# Substitutions in a minibinder against a PrcB family protein

The target is a protease complex subunit PrcB family protein from an unclassified Mangrovimonas, possibly a single domain of it.

Target sequence: MRTHALIILVSIILLGCEPIDNQPDMIEIEPTLIAKDNLYGAGAEGLVEQKMIITEERAWKILLAQMNSVNNVSDNFSETDIDFSQYQVIAIFSEVLPNGGSSLDFNMTANVENIIFRINTLGSDGIATTVMTQPFLIVKIPISNLPIVFQ

Starting binder, 94 residues: REESREEREERRREILEEIKEIIKEWDGDIEEFQELLQLFAGNGIEIETRIYAEDDELVEIVRIDIDGEIYRFKLKSDDPDDNKPIIYEVYLLQ

Computed backbone of the complex, before any changes:
């Protein structure tokens, strides 16, 4: 029965050697940075801390108008005309901070199930300024049926 | 007196439970919803927003997560002429 037991063990090992598939295969989706900056209206722009997904041009124009309601911040964007037949927009707004020197950064990965969008806040070394700031980050990505998961 | 870690965690749980009760008592009043958004942001509750078009209307889904409990609010606005949208309805999904 040693040969039979070894055959059974090998069969079990081969069945148990299927990939542990809790991590779907990664795919490539390329983000394009539109803006990484701060709002300086001390919250007067009316944008609470939030993560936005915009798939329609009317919504994008409304966001631009709102962001430009205190200062003309979109002059520094890499682009403002976005083809929503090919792209969608991810816009991230932090809380309004009592000091300057903070910024947002991101890392994005995608697999066949999800687009994973990771947001990092980069702070100053603790030197206070008198300027209230609200960090924001805007990227575009190709249109996808994949859910976007923020982390 | 300095607050202990356990006292801070208990106070936060109490605050989050109060916020859940406010959501339950909310009756769809649009002005009160704007106050809810400020309450969420002021208490470190993450707000995720998705905006899309549905039959000539702009629709916004606001998603929040309170300790793993998910709330979704649907906002409907009328913007047929690409003017400033007017929100005419907000309600809790689920």
């Amino acid at each position: 029965m040693r040969t039979h037991a070894l055959i059974i063990l090998v069969s079990i090992i081969l069945l148990g050697c299927e990939p542990i598939d809790n991590q779907p295969d990664m795919i490539e989706i390329e983000p394009t940075l539109i803006a990484k900056d701060n709002l300086y209206g001390a919250g007067a722009e009316g944008l609470v801390e939030q993560k936005m997904i915009i798939t329609e041009e009317r919504a994008w124009k409304i966001l631009l108008a709102q962001m430009n309601s205190v200062n003309n911040v979109s002059d520094n964007f890499s682009e403002t005309d976005i083809d929503f037949s090919q792209y969608q927009v991810i816009a991230i707004f932090s809380e309004v901070l009592p000091n300057g020197g903070s910024s947002l950064d991101f890392n994005m990965t995608a697999n066949v199930e999800n687009i994973i969008f990771r947001i990092n806040t980069l702070g100053s070394d603790g030197i206070a300024t008198t300027v209230m700031t609200q960090p924001f980050l805007i990227v575009k990505i190709p249109i996808s049926n994949l859910p976007i998961v923020f982390q | 007196r300095e607050e202990s870690r356990e006292e801070r965690e208990e106070r936060r749980r109490e605050i989050l439970e109060e916020i859940k009760e406010i959501i339950k008592e909310w009756d769809g009043d649009i002005e009160e919803f704007q106050e809810l958004l400020q309450l969420f942001a002021g208490n470190g509750i993450e707000i995720e927003t998705r905006i899309y078009a549905e039959d000539d209307e702009l629709v916004e889904i606001v998603r929040i997560d309170i300790d793993g409990e998910i709330y979704r609010f649907k906002l409907k606005s009328d913007d047929p002429d690409d003017n400033k949208p007017i929100i005419y309805e907000v309600y809790l999904l689920q």

The site centers on the target strand Q50–I54, with neighboring F150 and a helix bearing A59 and I62. The binder's first strand pairs with this strand through backbone hydrogen bonds. All structures and binding outcomes here are computed, not measured. Each variant is built on and compared with the incumbent, the best design so far.

## 1. E46V + E48D

The pair is computed to be strongly unfavorable, and no reliable pose emerges. In the incumbent, binder E46 forms a salt bridge with target K51, and binder E48 lies against target F150. Valine removes the bridging charge and aspartate shortens the reach toward the ring; either could be responsible.

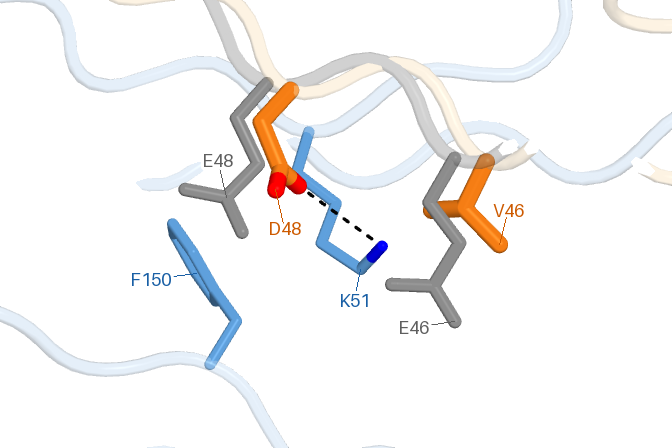
E46V + E48D near target K51 and F150, with old side chains gray, new ones orange and target residues blue. The close-ups each come from a single predicted structure, whose polar contacts are dashed; the text goes by what most predictions agree on, which may be fewer bonds.

## 2. T49L + A53G + D82H

This variant is far less likely to bind, by the model, and cannot be placed confidently. Binder T49 normally hydrogen-bonds to target Q50, packs against M52 and pairs with the K51 and I53 backbone. Binder A53 touches target E56, while D82 has no stable contact. Losing the threonine hydroxyl is a plausible cause, but it is not tested alone.

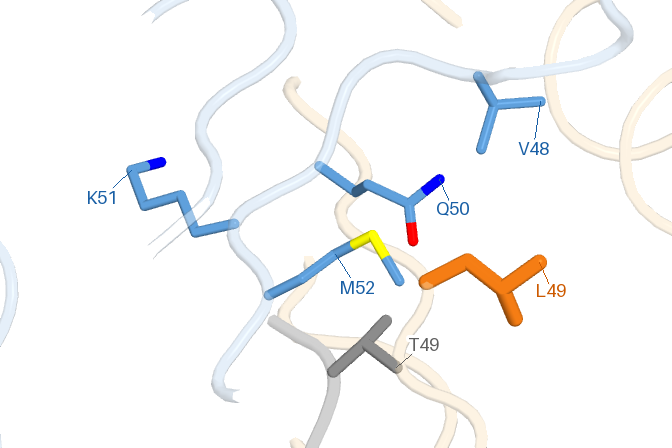
T49L laid onto the earlier pose, with target V48, Q50, K51 and M52.

## 3. R72E

R72E is predicted to stabilize the complex and is carried forward. Neither residue at this third-strand position holds a contact with the target, so contacts do not explain the gain.

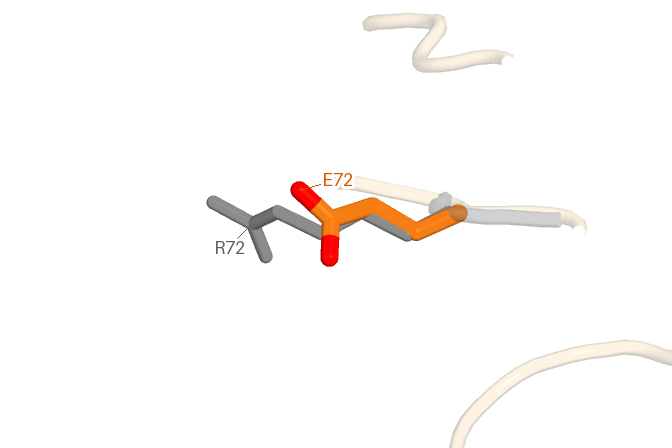
R72E, with no target residue close enough to draw.

## 4. R50E

The substitution is predicted to destabilize the complex severely, leaving no dependable pose. Binder R50 rests on target I53 in the incumbent. Arginine's long aliphatic stem can cover a hydrophobic neighbor, whereas glutamate is shorter and reverses the charge. Either difference may matter.

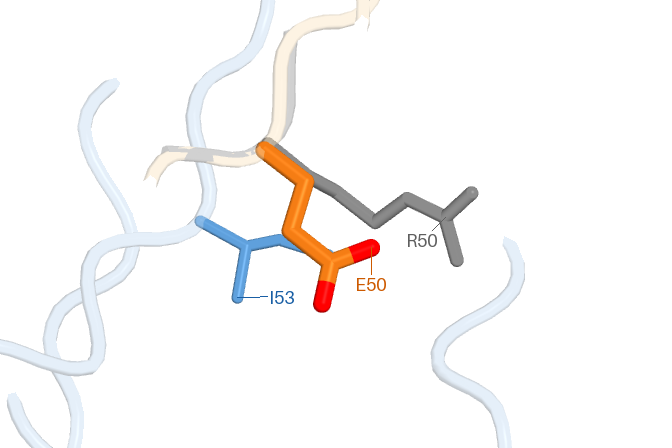
R50E beside target I53.

## 5. R50E + Q94N

By the model, this combination is much less likely to bind, with its pose again uncertain. Binder Q94, the C-terminal residue, has no lasting target contact. R50E alone suffices for such a loss, so little is learned about Q94N.

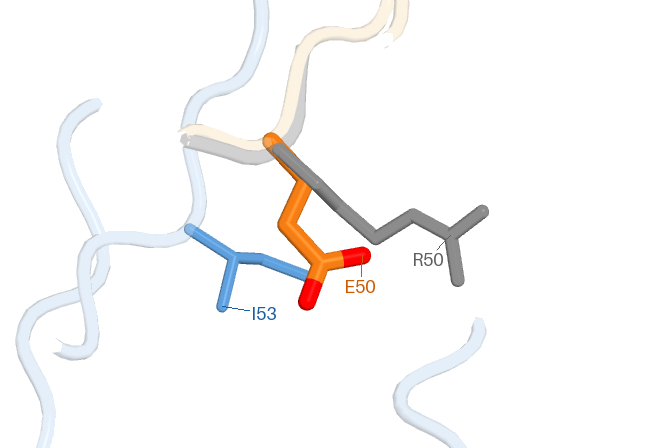
R50E laid onto the earlier pose, next to target I53.

## 6. I47V

I47V is computed to be unfavorable. Like isoleucine, valine packs against target Q50 and keeps the backbone bond to K51, but the pose shifts. The missing methylene may leave a looser fit.

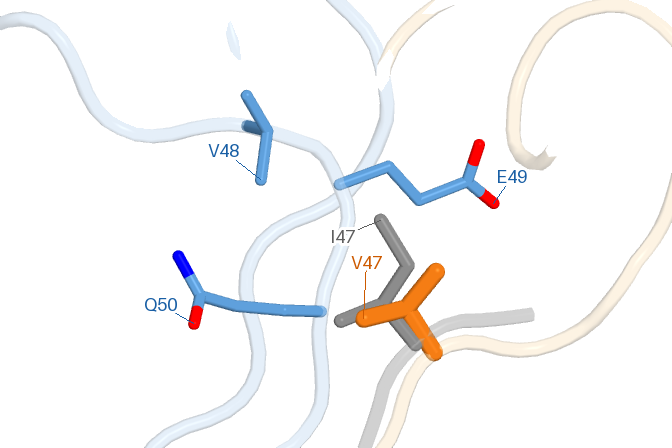
I47V with target V48, E49 and Q50.

## 7. E48V + A53V + P80A

Together these are predicted to stabilize the complex, and all three enter the incumbent. Binder E48 touched only target F150, whereas valine also packs against K51. Binder V53 extends the old contact with target E56 to R58, and position 80 stays off the interface.

Elsewhere, binder E46 gains packing on target K51, binder D56 forms a salt bridge with target R58, and binder N83 meets target A65. A strand-favoring hydrophobic residue plausibly suits F150, though this variant cannot apportion credit.

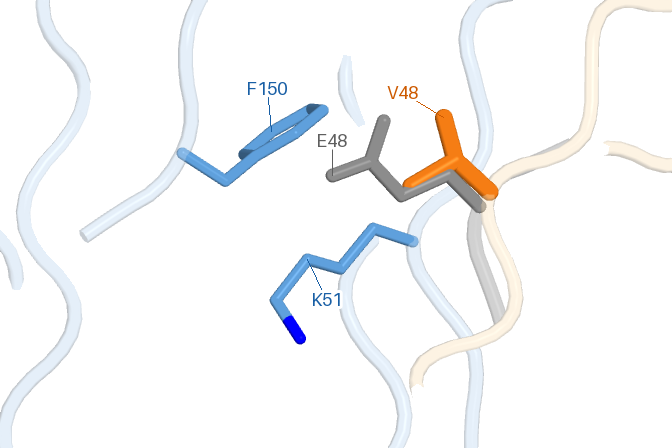
E48V with target K51 and F150.

## 8. I51L + L58Y

The pair is computed to be about neutral and is not kept. Binder position 51 retains its packing on target M52 and backbone bond to I53, while trading A59 for I54. At binder position 58, tyrosine covers target A59 and I62 as leucine does. Both positions seem to have some latitude, unless the effects cancel.

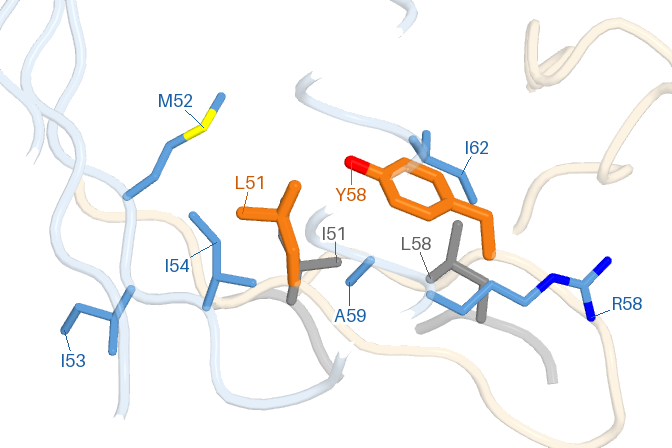
I51L + L58Y among target M52, I53, I54, R58, A59 and I62.

## 9. V48E

Restoring glutamate is computed to be highly unfavorable. Binder position 48 still touches target F150 but loses K51, and the packing of binder E46 on target K51 and binder N83 on target A65 disappears. This isolates valine's contribution. Despite the nearby lysine, the spot appears to prefer a nonpolar side chain to an acid.

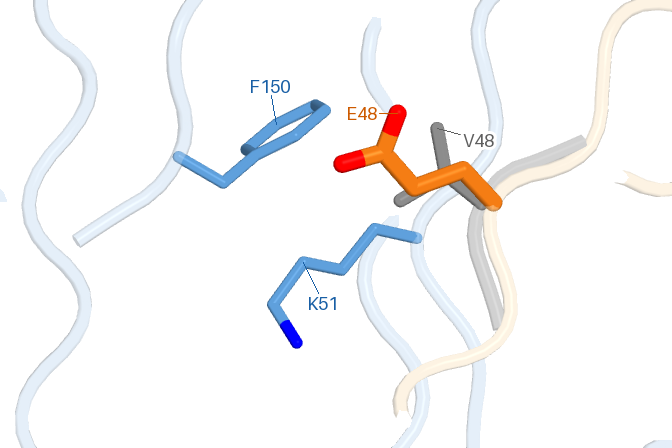
V48E with target K51 and F150.

## 10. Y52H + V53G

The variant is more likely to bind, by the model, and becomes the incumbent. Binder position 52 only grazes target T55 and E56, before and after. Glycine gives up most of valine's contact with target E56 and R58, and binder D56 loses its salt bridge to R58.

These losses do not account for the gain, although glycine might let the strand's end settle differently. Its acceptance here makes A53G a less likely culprit in variant 2.

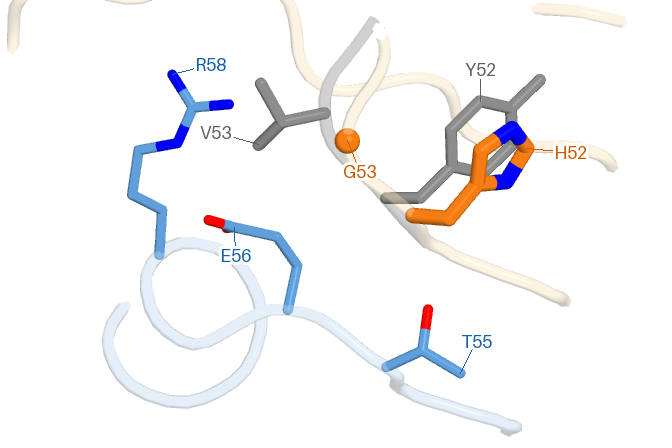
Y52H + V53G near target T55, E56 and R58.

## 11. A41D + I51W

These substitutions are predicted to destabilize the complex. Binder A41, in the second helix, scarcely reaches target V48 and E49, and aspartate puts a like charge beside E49. Binder W51 keeps the target I53 backbone bond and A59 packing and adds hydrogen bonds to T55, but loses M52. Repulsion, excess bulk or both could be the cause.

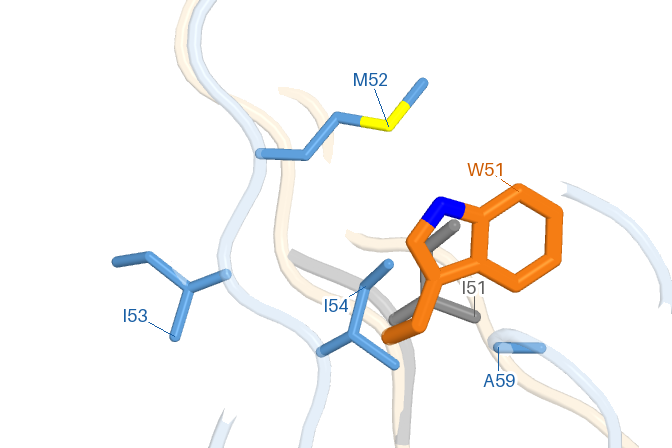
I51W with target M52, I53, I54 and A59.

## 12. I70V + P85K

This pair is computed to be favorable and is retained. Neither position has a persistent target contact in the incumbent or the variant, so the reason is unclear. Replacing proline restores a backbone NH in the binder's fourth strand, which might help its fold.

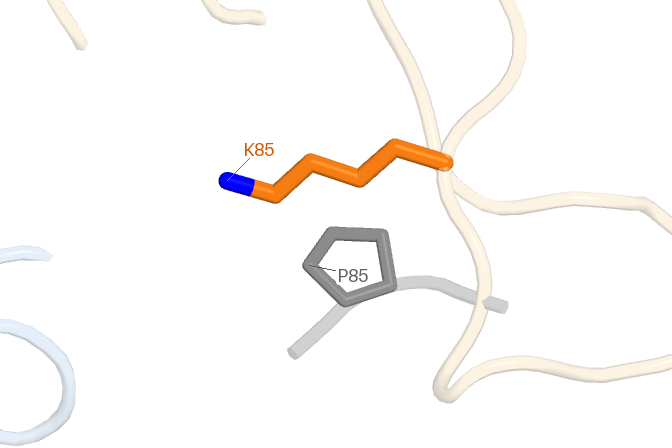
P85K with the old binder laid onto the new pose and no target residue near enough to draw.

## 13. I47M

With methionine, the binder is far less likely to bind, by the model. The backbone bond to target K51 survives, but packing on Q50 is lost. Taken with I47V, this suggests that the position needs both isoleucine's branching and its size.

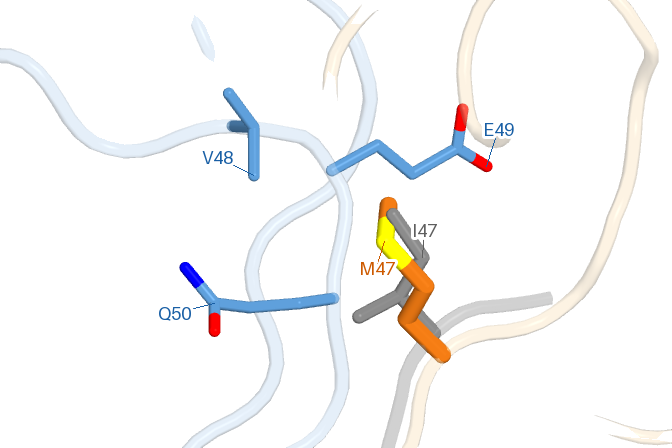
I47M with target V48, E49 and Q50, the old binder laid onto the new pose.

## 14. L37Y

L37Y is computed to be unfavorable. Binder L37, in the second helix, makes no regular target contact, while tyrosine packs against target V48 and hydrogen-bonds to Q50. The added contacts do not explain the loss. The ring may disturb the helix or compete for Q50.

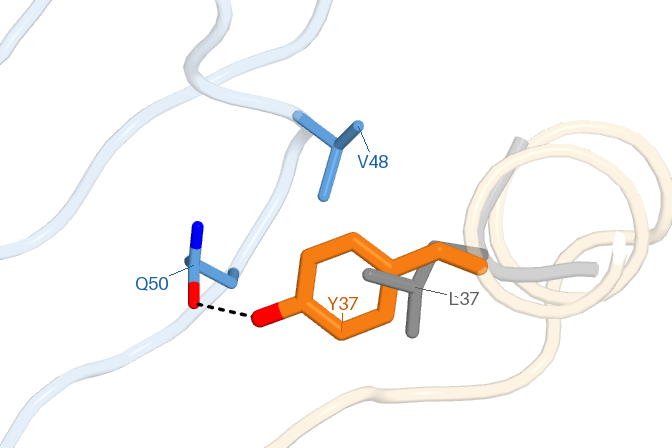
L37Y with target V48 and Q50.

## 15. Q94N

On its own, Q94N is predicted to stabilize the complex and is kept. The terminal residue remains without a steady target contact, while binder G53 gains a backbone hydrogen bond to target E56. Any link between the two would be indirect.

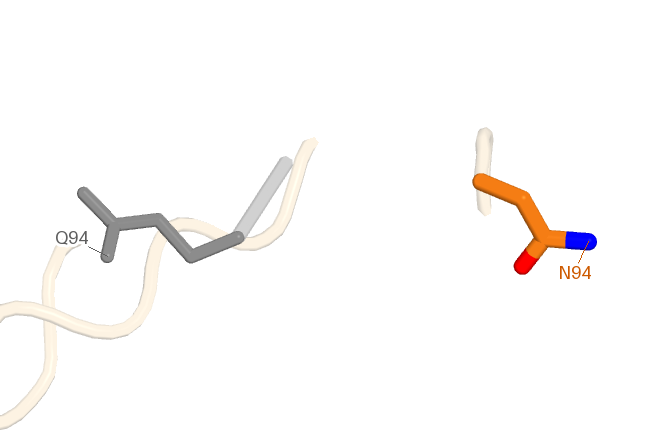
Q94N with the old binder laid onto the new pose and no target residue within drawing range.

## The resulting design

Variant 15 is the best overall, with a confidently modelled interface, and is predicted to be far more likely to bind than the start. It carries E48V + Y52H + A53G + I70V + R72E + P80A + P85K + Q94N.

Final sequence: REESREEREERRREILEEIKEIIKEWDGDIEEFQELLQLFAGNGIEIVTRIHGEDDELVEIVRIDIDGEVYEFKLKSDDADDNKKIIYEVYLLN

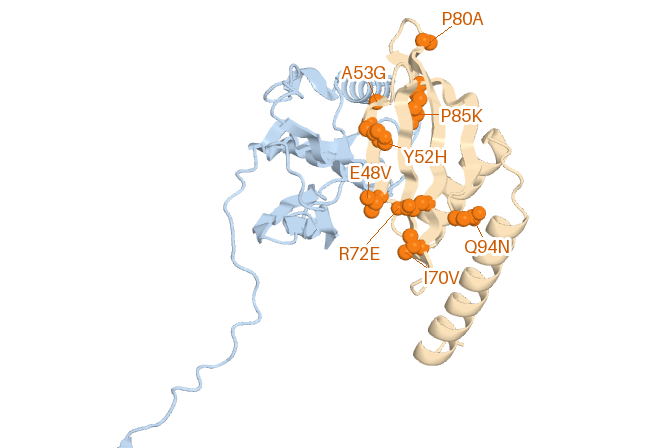
The final complex, with the target pale blue, the binder pale orange and side chains that differ from the start as orange spheres.

## What this target wants

The predictions favor a binder strand whose positions 47, 49 and 51 pair with the backbone of target K51, I53 and T55. Along it, they favor isoleucine at 47 against target Q50, valine at 48 on target F150, and arginine at 50, which covers target I53 and ultimately hydrogen-bonds to the I148 backbone.

Supported less directly are binder E46 for its salt bridge to target K51, the binder T49 hydroxyl for target Q50, and a medium aliphatic side chain at 51 near target A59. Glycine is accommodated at binder position 53. At the periphery, binder L58, D79, N83 and K85 lie along the target's R58–I62 helix, and binder Q38 touches target V48.

The model disfavors glutamate at binder positions 48 and 50, valine or methionine at 47, and tyrosine at 37. An acid facing target E49 and tryptophan at binder position 51 are suspect, though tested only together. Extra contacts do not guarantee a better prediction, and several predicted gains come from positions with no steady target contact.